Substitutions in a minibinder against the ribosomal silencing factor RsfS

The binder covers a surface of RsfS, from a Hydrogenedentes bacterium, that includes a leucine-rich loop, a stretch of sheet bearing both hydrophobic and acidic side chains, and a helical region rich in aromatic residues. The binder has 92 residues and meets this surface mainly through its first two helices.

Target sequence: MNRRWKILRKKTSTVTSVKKTRRSPLTIARAIARIASEKKAKDIKAYNLEGLTLLADSFILCTVTSEPQQKAVFNAVYEGLKTKGIVPLSTEGTFQDNWMVMDYGSVVFHIFKQKARDYYDLDGMWGDAPKIELKLKEDKSKETGDKD

Starting binder sequence: DRRDQRTRVKWLLKRLERIMEKVENQQGDLDRTIKQFKGMVDNIFTMLRLDEEGKSELEEIVSGEVDTREDIIDRIREIMEFLRKYLEELEQ

This is the structural model for those sequences.
Amino acid sequence: MNRRWKILRKKTSTVTSVKKTRRSPLTIARAIARIASEKKAKDIKAYNLEGLTLLADSFILCTVTSEPQQKAVFNAVYEGLKTKGIVPLSTEGTFQDNWMVMDYGSVVFHIFKQKARDYYDLDGMWGDAPKIELKLKEDKSKETGDKD
Amino acid sequence: DRRDQRTRVKWLLKRLERIMEKVENQQGDLDRTIKQFKGMVDNIFTMLRLDEEGKSELEEIVSGEVDTREDIIDRIREIMEFLRKYLEELEQ
């Protein structure tokens, strides 16, 4: 079988399977959120910014409590997305900083310690933006802790 | 606080460079792009936590009318110059 013509025809066919090979902001956002949740990051929220700003299509925020946790979240997201062929355009901050950024282009991931999250208040800035639903597999801690 | 500001400014500088390229190369609706530019300016004001002198300086940079994509690009360049000066102050 000629693999060359099959490759060309497969490229035409893969337009119909676009969601599996395309990295939509939703897909990237959900992957980041899942990985951050597995590393016990708190208060994970994602905002849809399309049409509102040139700055990004979405922001994802999480809160970490320590430098080791910040390192664990950063590295897990970096490596987890890398296995999917997704690498950041840039990263900013160090694990000693209270705010780190992983810029994936259409999606920007913000890793905060609590005091920086409160002070810069990106949650307030985007309070009116649509939220992206993050179906986190580790929601069990949410359902048990927040009845009252 | 200074390190958080430094992180944000460095990120914004890299991001603004990419935004200029997108604005320069896009064929989209200019009026929509202008609205999105103004939204971005508001975001930058909020994220930077500037003192009053810094706010006034940035406000003057962004106060002019924007009628073309080149106007947006020129304005972004001026914002980036402001941010580079601010970054130097943060690193002193």

All structures and changes in binding described here are computed, and none has been checked by experiment. Each mutant is made from, and compared with, the working design, meaning the best one so far. Substitutions are always in the binder.

In helix 1, D4 lies against target W99 and Y120 and hydrogen-bonds to the backbone of N98. Is the target predicted to be bound less tightly after D4->E? No, about equally tightly. The longer glutamate keeps the backbone bond and engages N98 further, but leaves both aromatic rings, while binder R18 loses its bond to target L89. Gains and losses may cancel, and D4 stays.

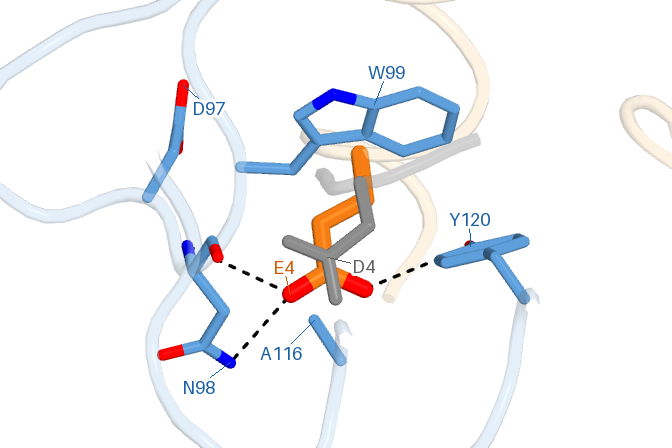
D4->E near target N98, W99 and Y120, with the old side chain gray, the new one orange and target residues blue. Only one of the repeated predictions is pictured each time, with dashes for its possible hydrogen bonds; a bond that most other predictions lack is treated as absent in the text.

Binder D51 sits in a loop and has no lasting contact with the target. Does D51->E undermine the working design's predicted binding? No, it keeps pace. Glutamate carries the same charge and makes no stable contact either, so the interface probably sees little difference. D51 is retained.

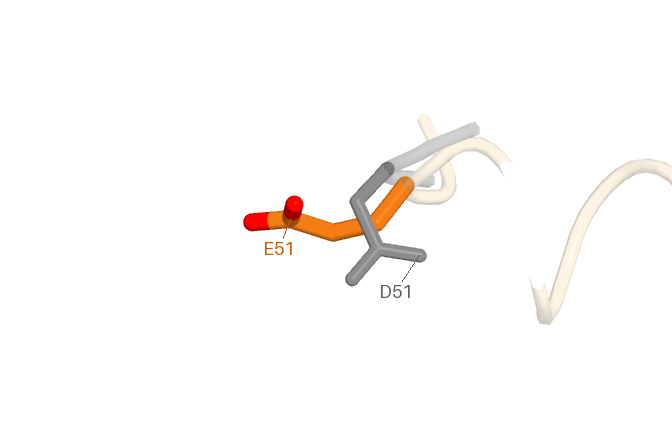
D51->E, with no target residue near enough to be drawn.

Loop residue R49 rests against target Y119 and Y120 and hydrogen-bonds to the backbone of each. What happens to predicted binding with R49->K? It stays put. Lysine still lies along both tyrosines but bonds only to Y119, suggesting that either long, basic side chain can serve here. R49 remains.

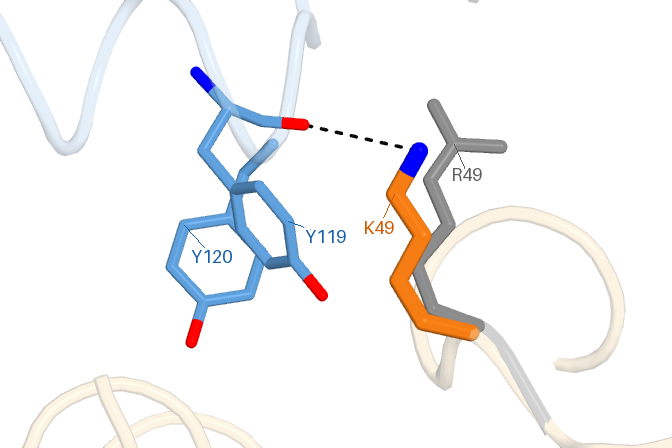
R49->K beside target Y119 and Y120, with the old binder overlaid on the new pose.

Near the start of helix 1, R3 only grazes target Q96 and D97. Would R3->H make a stronger or a weaker candidate? Neither; the two are predicted to be equivalent. Histidine just brushes D97, and with so little contact either way there seems little at stake. The substitution is not kept.

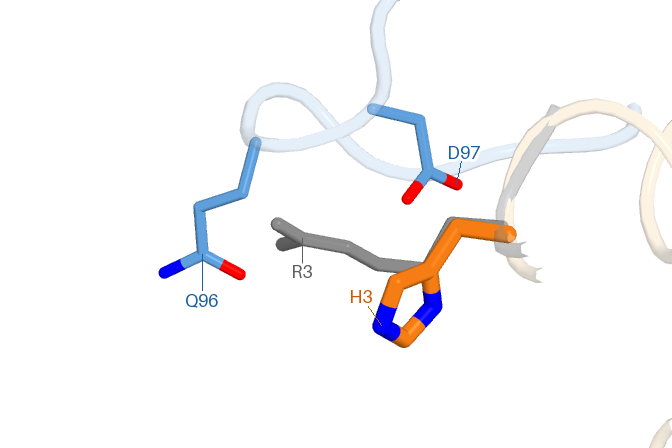
R3->H near target Q96 and D97.

V62 belongs to helix 3 and forms no persistent contact with the target. Is predicted binding preserved, improved or reduced following V62->T? Preserved. Threonine, similar in shape but more polar, also stays off the interface. Binder N43 loses contact with target M125 at no evident cost, and the starting sequence remains the working design.

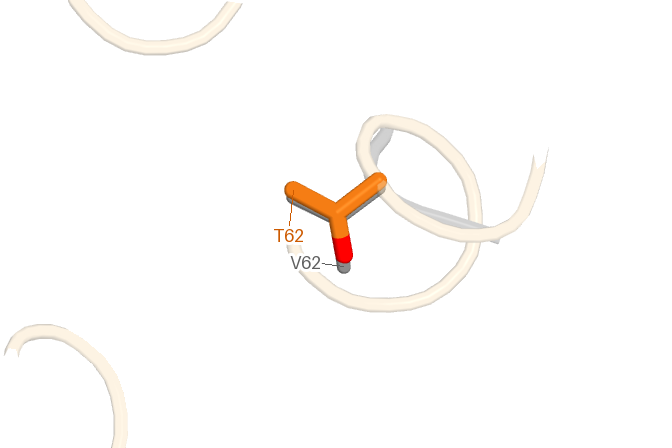
V62->T, with no target residue within drawing range.

In helix 2, G39 is only marginally in touch with target L52 and T53. Does G39->A leave predicted binding increased, decreased or unchanged? Increased. The new methyl group settles against T53. Nearby, binder Q36 and M40 gain hydrogen bonds to target G51 and T53, and W11 reaches target H110, although R15 and R18 each lose a contact. Alanine probably fills a small gap, and it also favors a helix more than glycine does. This mutant becomes the working design.

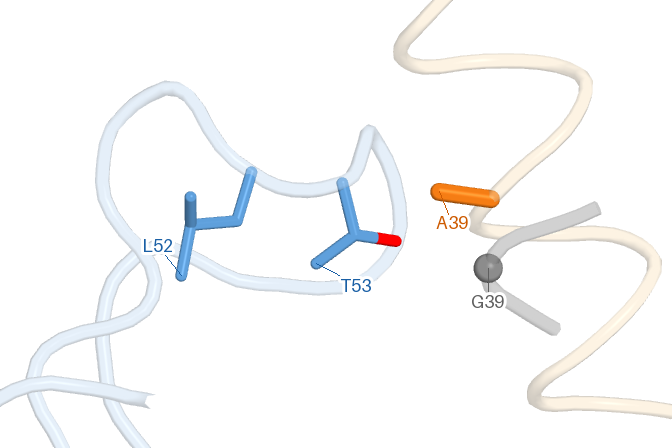
G39->A beside target L52 and T53.

In helix 1, T7 touches target E92 and G93. R15 lies against target L55 and A56, forms a salt bridge with D103 and hydrogen-bonds to the backbones of L55 and G105. Is the target expected to be held less tightly after T7->I + R15->K? No, more tightly. Isoleucine extends its contact to D97, while lysine keeps the salt bridge and backbone bonds and now lies against L55 and D103. Binder D4 lets go of target N98, and W11 of L55. A larger nonpolar surface at position 7 or a neater fit at 15 could be responsible, but neither is tested alone. Both are carried forward.

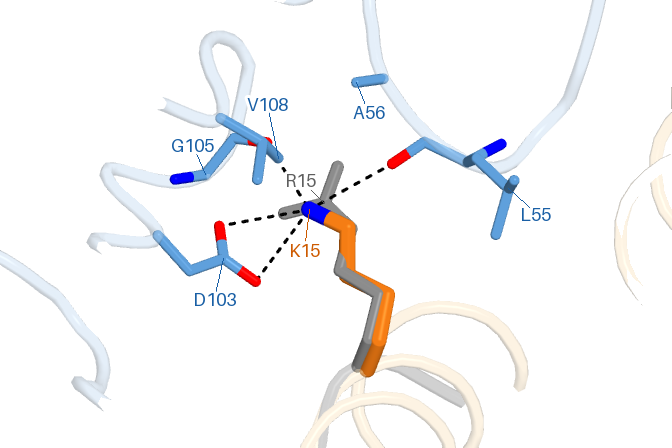
R15->K among target L55, A56, D103, G105 and V108.

Q36 in helix 2 lies along target G51, T53 and L54, with a hydrogen bond to the G51 backbone and a main-chain bond to L54. Does Q36->M undercut what the working design does well? No, it keeps pace in the prediction. Methionine gives up the G51 bond but retains the rest, so lying along this loop may matter more than offering an amide. Q36 stays.

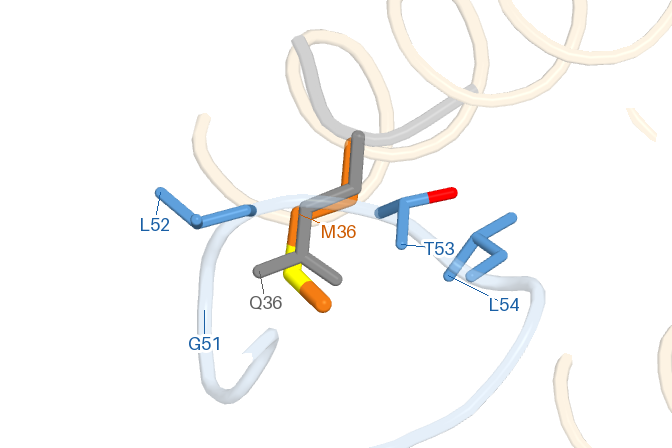
Q36->M along target G51, L52, T53 and L54.

K10, in helix 1, makes only glancing contact with target E92. If K10->R is introduced, what happens to predicted binding? It holds steady. Arginine keeps the positive charge and is just as loosely associated with E92, which probably explains the tie. K10 is retained.

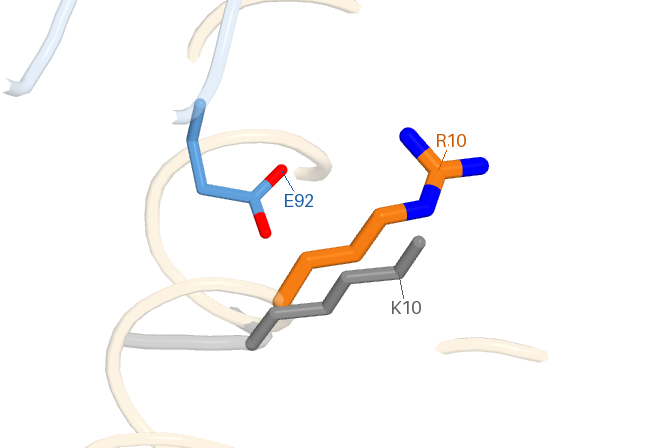
K10->R near target E92.

At the end of helix 2, T46 touches target M125, and M47 nestles against L122 and M125. Would T46->L + M47->N be a stronger or a weaker candidate? Weaker, according to the model. Leucine still meets M125, but asparagine only skims the surrounding hydrophobic residues. Binder R8, W11 and A39 also lose contacts. Placing a short polar group on a greasy patch is a plausible cause, though the pair cannot be separated. Both are dropped.

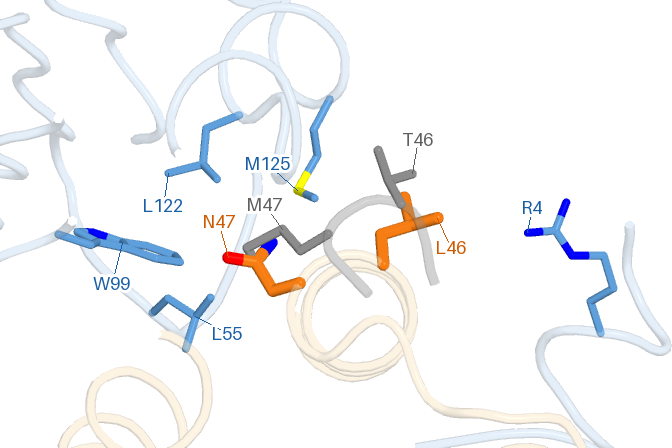
T46->L + M47->N with target L55, W99, L122 and M125.

Q36 runs along the target's G51 to L54 loop, while N43, also in helix 2, hydrogen-bonds to T53 and fits against L55, M125 and W126. Is predicted binding preserved, improved or reduced following Q36->R + N43->G? Reduced. Arginine stays against the loop without the G51 and L54 bonds, and glycine gives up nearly everything N43 touched. Removing a side chain that links two parts of the target, and perhaps loosening the helix, may account for this, but arginine could share the blame. Neither is kept.

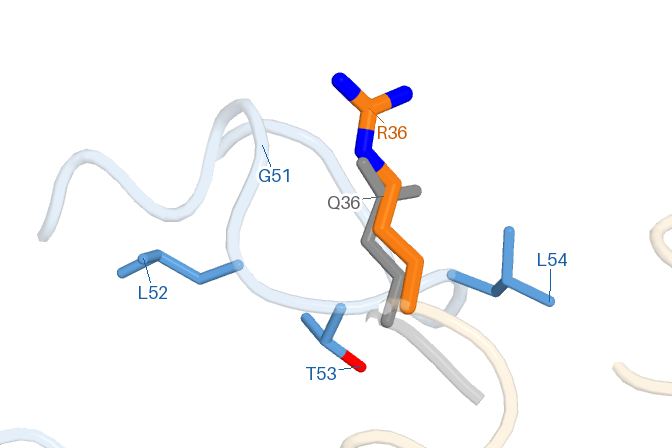
Q36->R along target G51, L52, T53 and L54.

K15 pairs with target D103, touches L55 and hydrogen-bonds to the backbones of L55 and G105. How should the predicted effect of K15->F be classed: increased, decreased or unchanged binding? Decreased, by a large margin. The ring lies against L54 and L55 but can supply none of lysine's polar bonds. Binder R18 picks up a salt bridge to D103, apparently too little to compensate, while R8, I19 and R49 lose contacts. K15 stays.

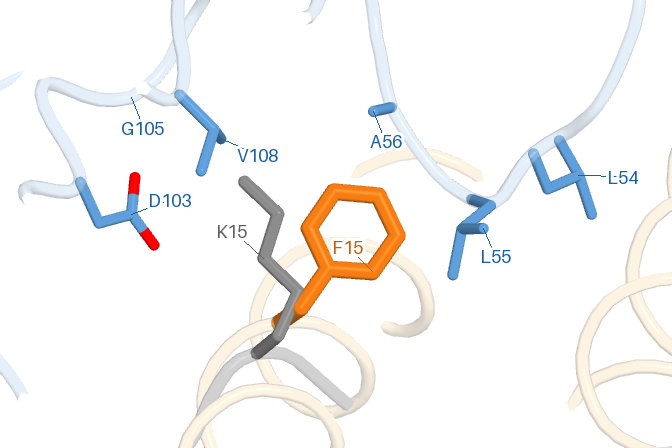
K15->F among target L54, L55, D103 and G105.

L12, in helix 1, has only slight contact with target L55. Is the target predicted to be bound less tightly after L12->K? Yes, far less tightly. Lysine scarcely reaches L55 either, so its own contacts do not explain the drop. Binder R8, Q36 and N43 all lose hydrogen bonds to the target, hinting that leucine supports the binder's core and that a charge here disturbs the helices. L12 is retained.

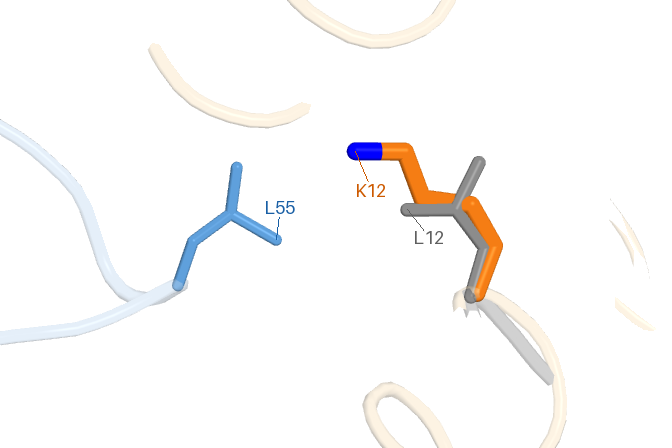
L12->K near target L55.

K15 still holds target D103 and the backbones of L55 and G105. Does K15->Y undermine the working design's predicted binding? Yes, severely. Tyrosine touches L55 and A56 and hydrogen-bonds to their backbones, but the links to D103 and G105 are gone. Binder R18 again turns to D103, and R8, I19 and R49 again lose contacts. Together with phenylalanine, this suggests that the site needs a flexible, positive side chain, which a hydroxyl on a ring cannot replace. The mutant is discarded.

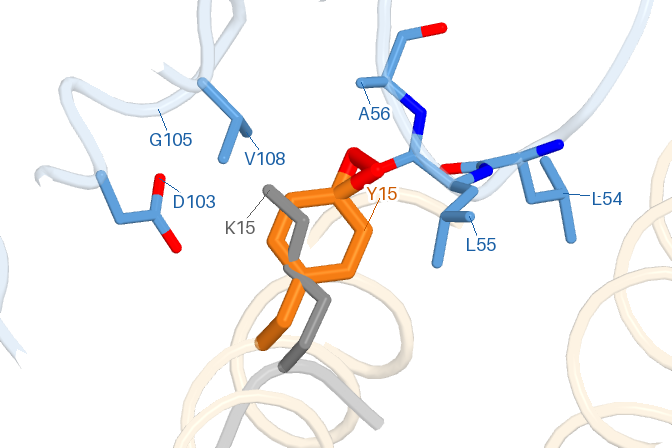
K15->Y among target L55, A56, D103 and G105.

R8, in helix 1, lies against target W99 and Y120 and hydrogen-bonds to Y120. What happens to predicted binding with R8->L? It increases. Leucine touches just W99, and binder Q5 takes over hydrogen bonding to Y120, although A39 loses its contact with target T53. A compact hydrophobic side chain probably suits the tryptophan ring better than a long, charged one. This mutant becomes the working design.

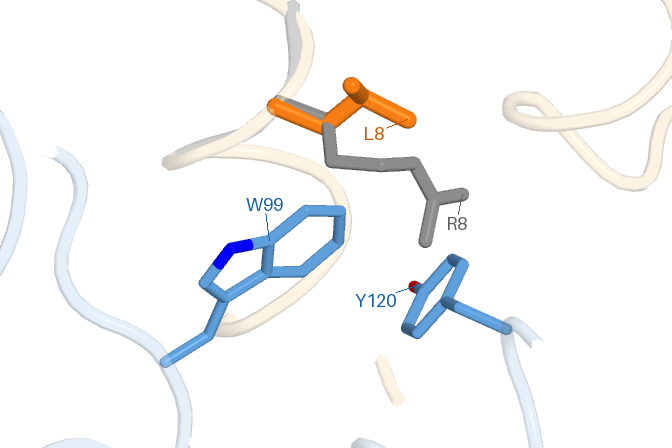
R8->L beside target W99 and Y120.

Q36 now touches target G51, T53 and L54 and bonds to the G51 backbone. Would Q36->K give a stronger or a weaker candidate? Neither; it appears equivalent in the model. Lysine covers the same residues, losing the G51 bond and making a main-chain bond to L54. As with methionine, a long side chain seems sufficient. The working design stands.

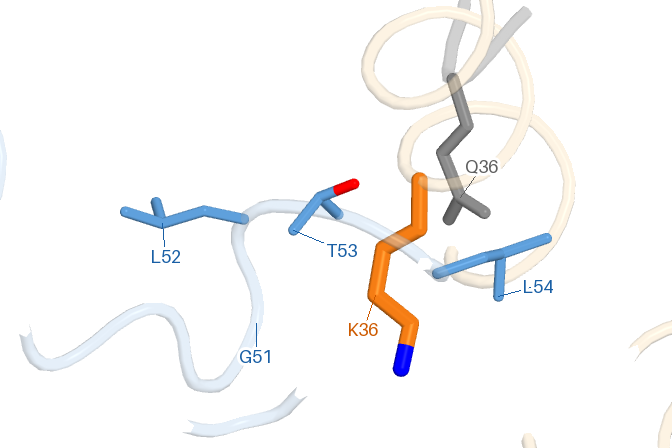
Q36->K along target G51, L52, T53 and L54.

K10 now rests against target E92, and Q36 lines the G51 to L54 loop. Is predicted binding preserved, improved or reduced following K10->R + Q36->K? Preserved. Arginine keeps the E92 contact, and lysine again exchanges the G51 bond for one to L54. Each was tolerated alone, and together they show no added benefit, so neither is adopted.

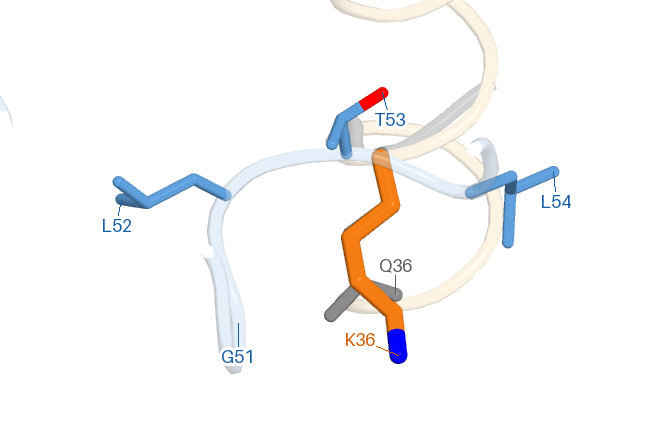
Q36->K, from the mutant with K10->R, beside target G51, T53 and L54.

Q5, in helix 1, hydrogen-bonds to target Y120, and Q36 to the target's G51 backbone. Does Q5->A + Q36->K leave predicted binding increased, decreased or unchanged? Essentially unchanged. Alanine bonds to Y120 through its own backbone, and lysine behaves as before. The glutamine side chain at position 5 therefore looks dispensable. The pair is not carried forward.

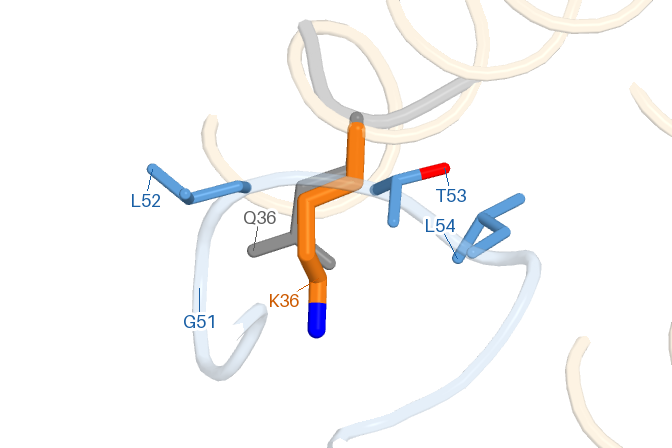
Q36->K, from the mutant with Q5->A, beside target G51, T53 and L54.

Binder Q5 bonds to target Y120, while K10 leans on target E92. Is the target expected to be bound less tightly after Q5->A + K10->R? No, about as tightly. The alanine backbone again bonds to Y120 and arginine stays against E92, so both interactions survive in some form. The working design is unchanged.

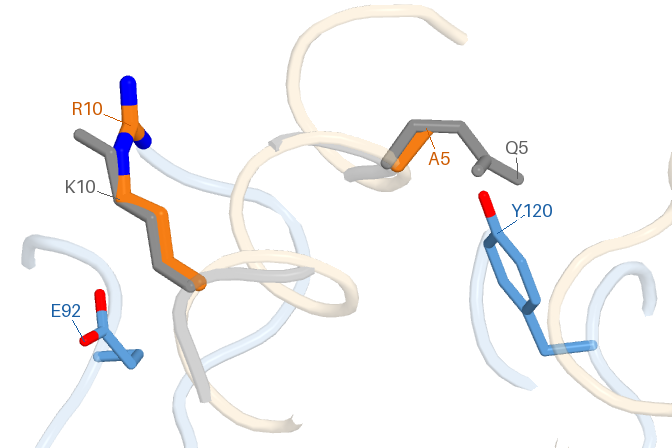
Q5->A + K10->R beside target E92 and Y120.

The best design overall carries T7->I + R8->L + R15->K + G39->A. It is predicted to bind far better than the starting design, and its interface is modelled with confidence.

Final binder sequence: DRRDQRILVKWLLKKLERIMEKVENQQGDLDRTIKQFKAMVDNIFTMLRLDEEGKSELEEIVSGEVDTREDIIDRIREIMEFLRKYLEELEQ

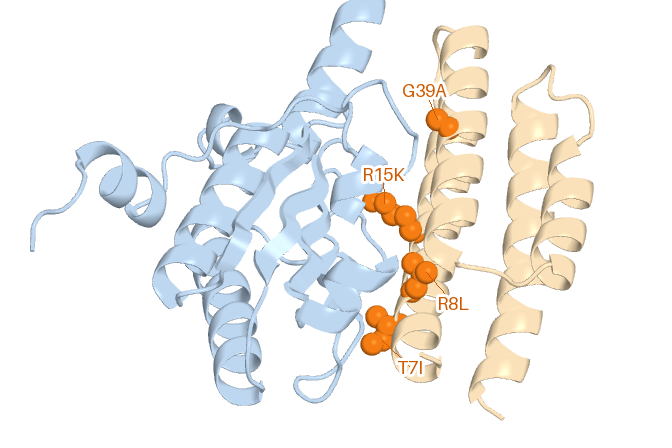
The whole final complex, with the target pale blue, the binder pale orange and side chains that differ from the start as orange spheres.

On helix 1, the predictions favor lysine or arginine at position 15, reaching target D103 and the backbones of L55 and G105. They favor leucine at 8 against target W99, and support isoleucine at 7 in combination with K15. Binder W11 spans the target's sheet, K14 pairs with target E92, and I19 and F37 meet the leucine-rich loop, though none of these four was varied.

On helix 2, the predictions favor alanine over glycine at 39. They also favor keeping N43 between target T53 and W126, and M47 against target L122 and M125, although both were changed only in pairs. Position 36 accepts glutamine, methionine or lysine, and loop position 49 accepts either arginine or lysine beside the target's tyrosines. The substitutions tried at 3, 4, 5, 10, 51 and 62 make little predicted difference. The clearest things to avoid are an aromatic ring at 15 and a lysine in place of L12, a residue that seems to matter despite hardly meeting the target.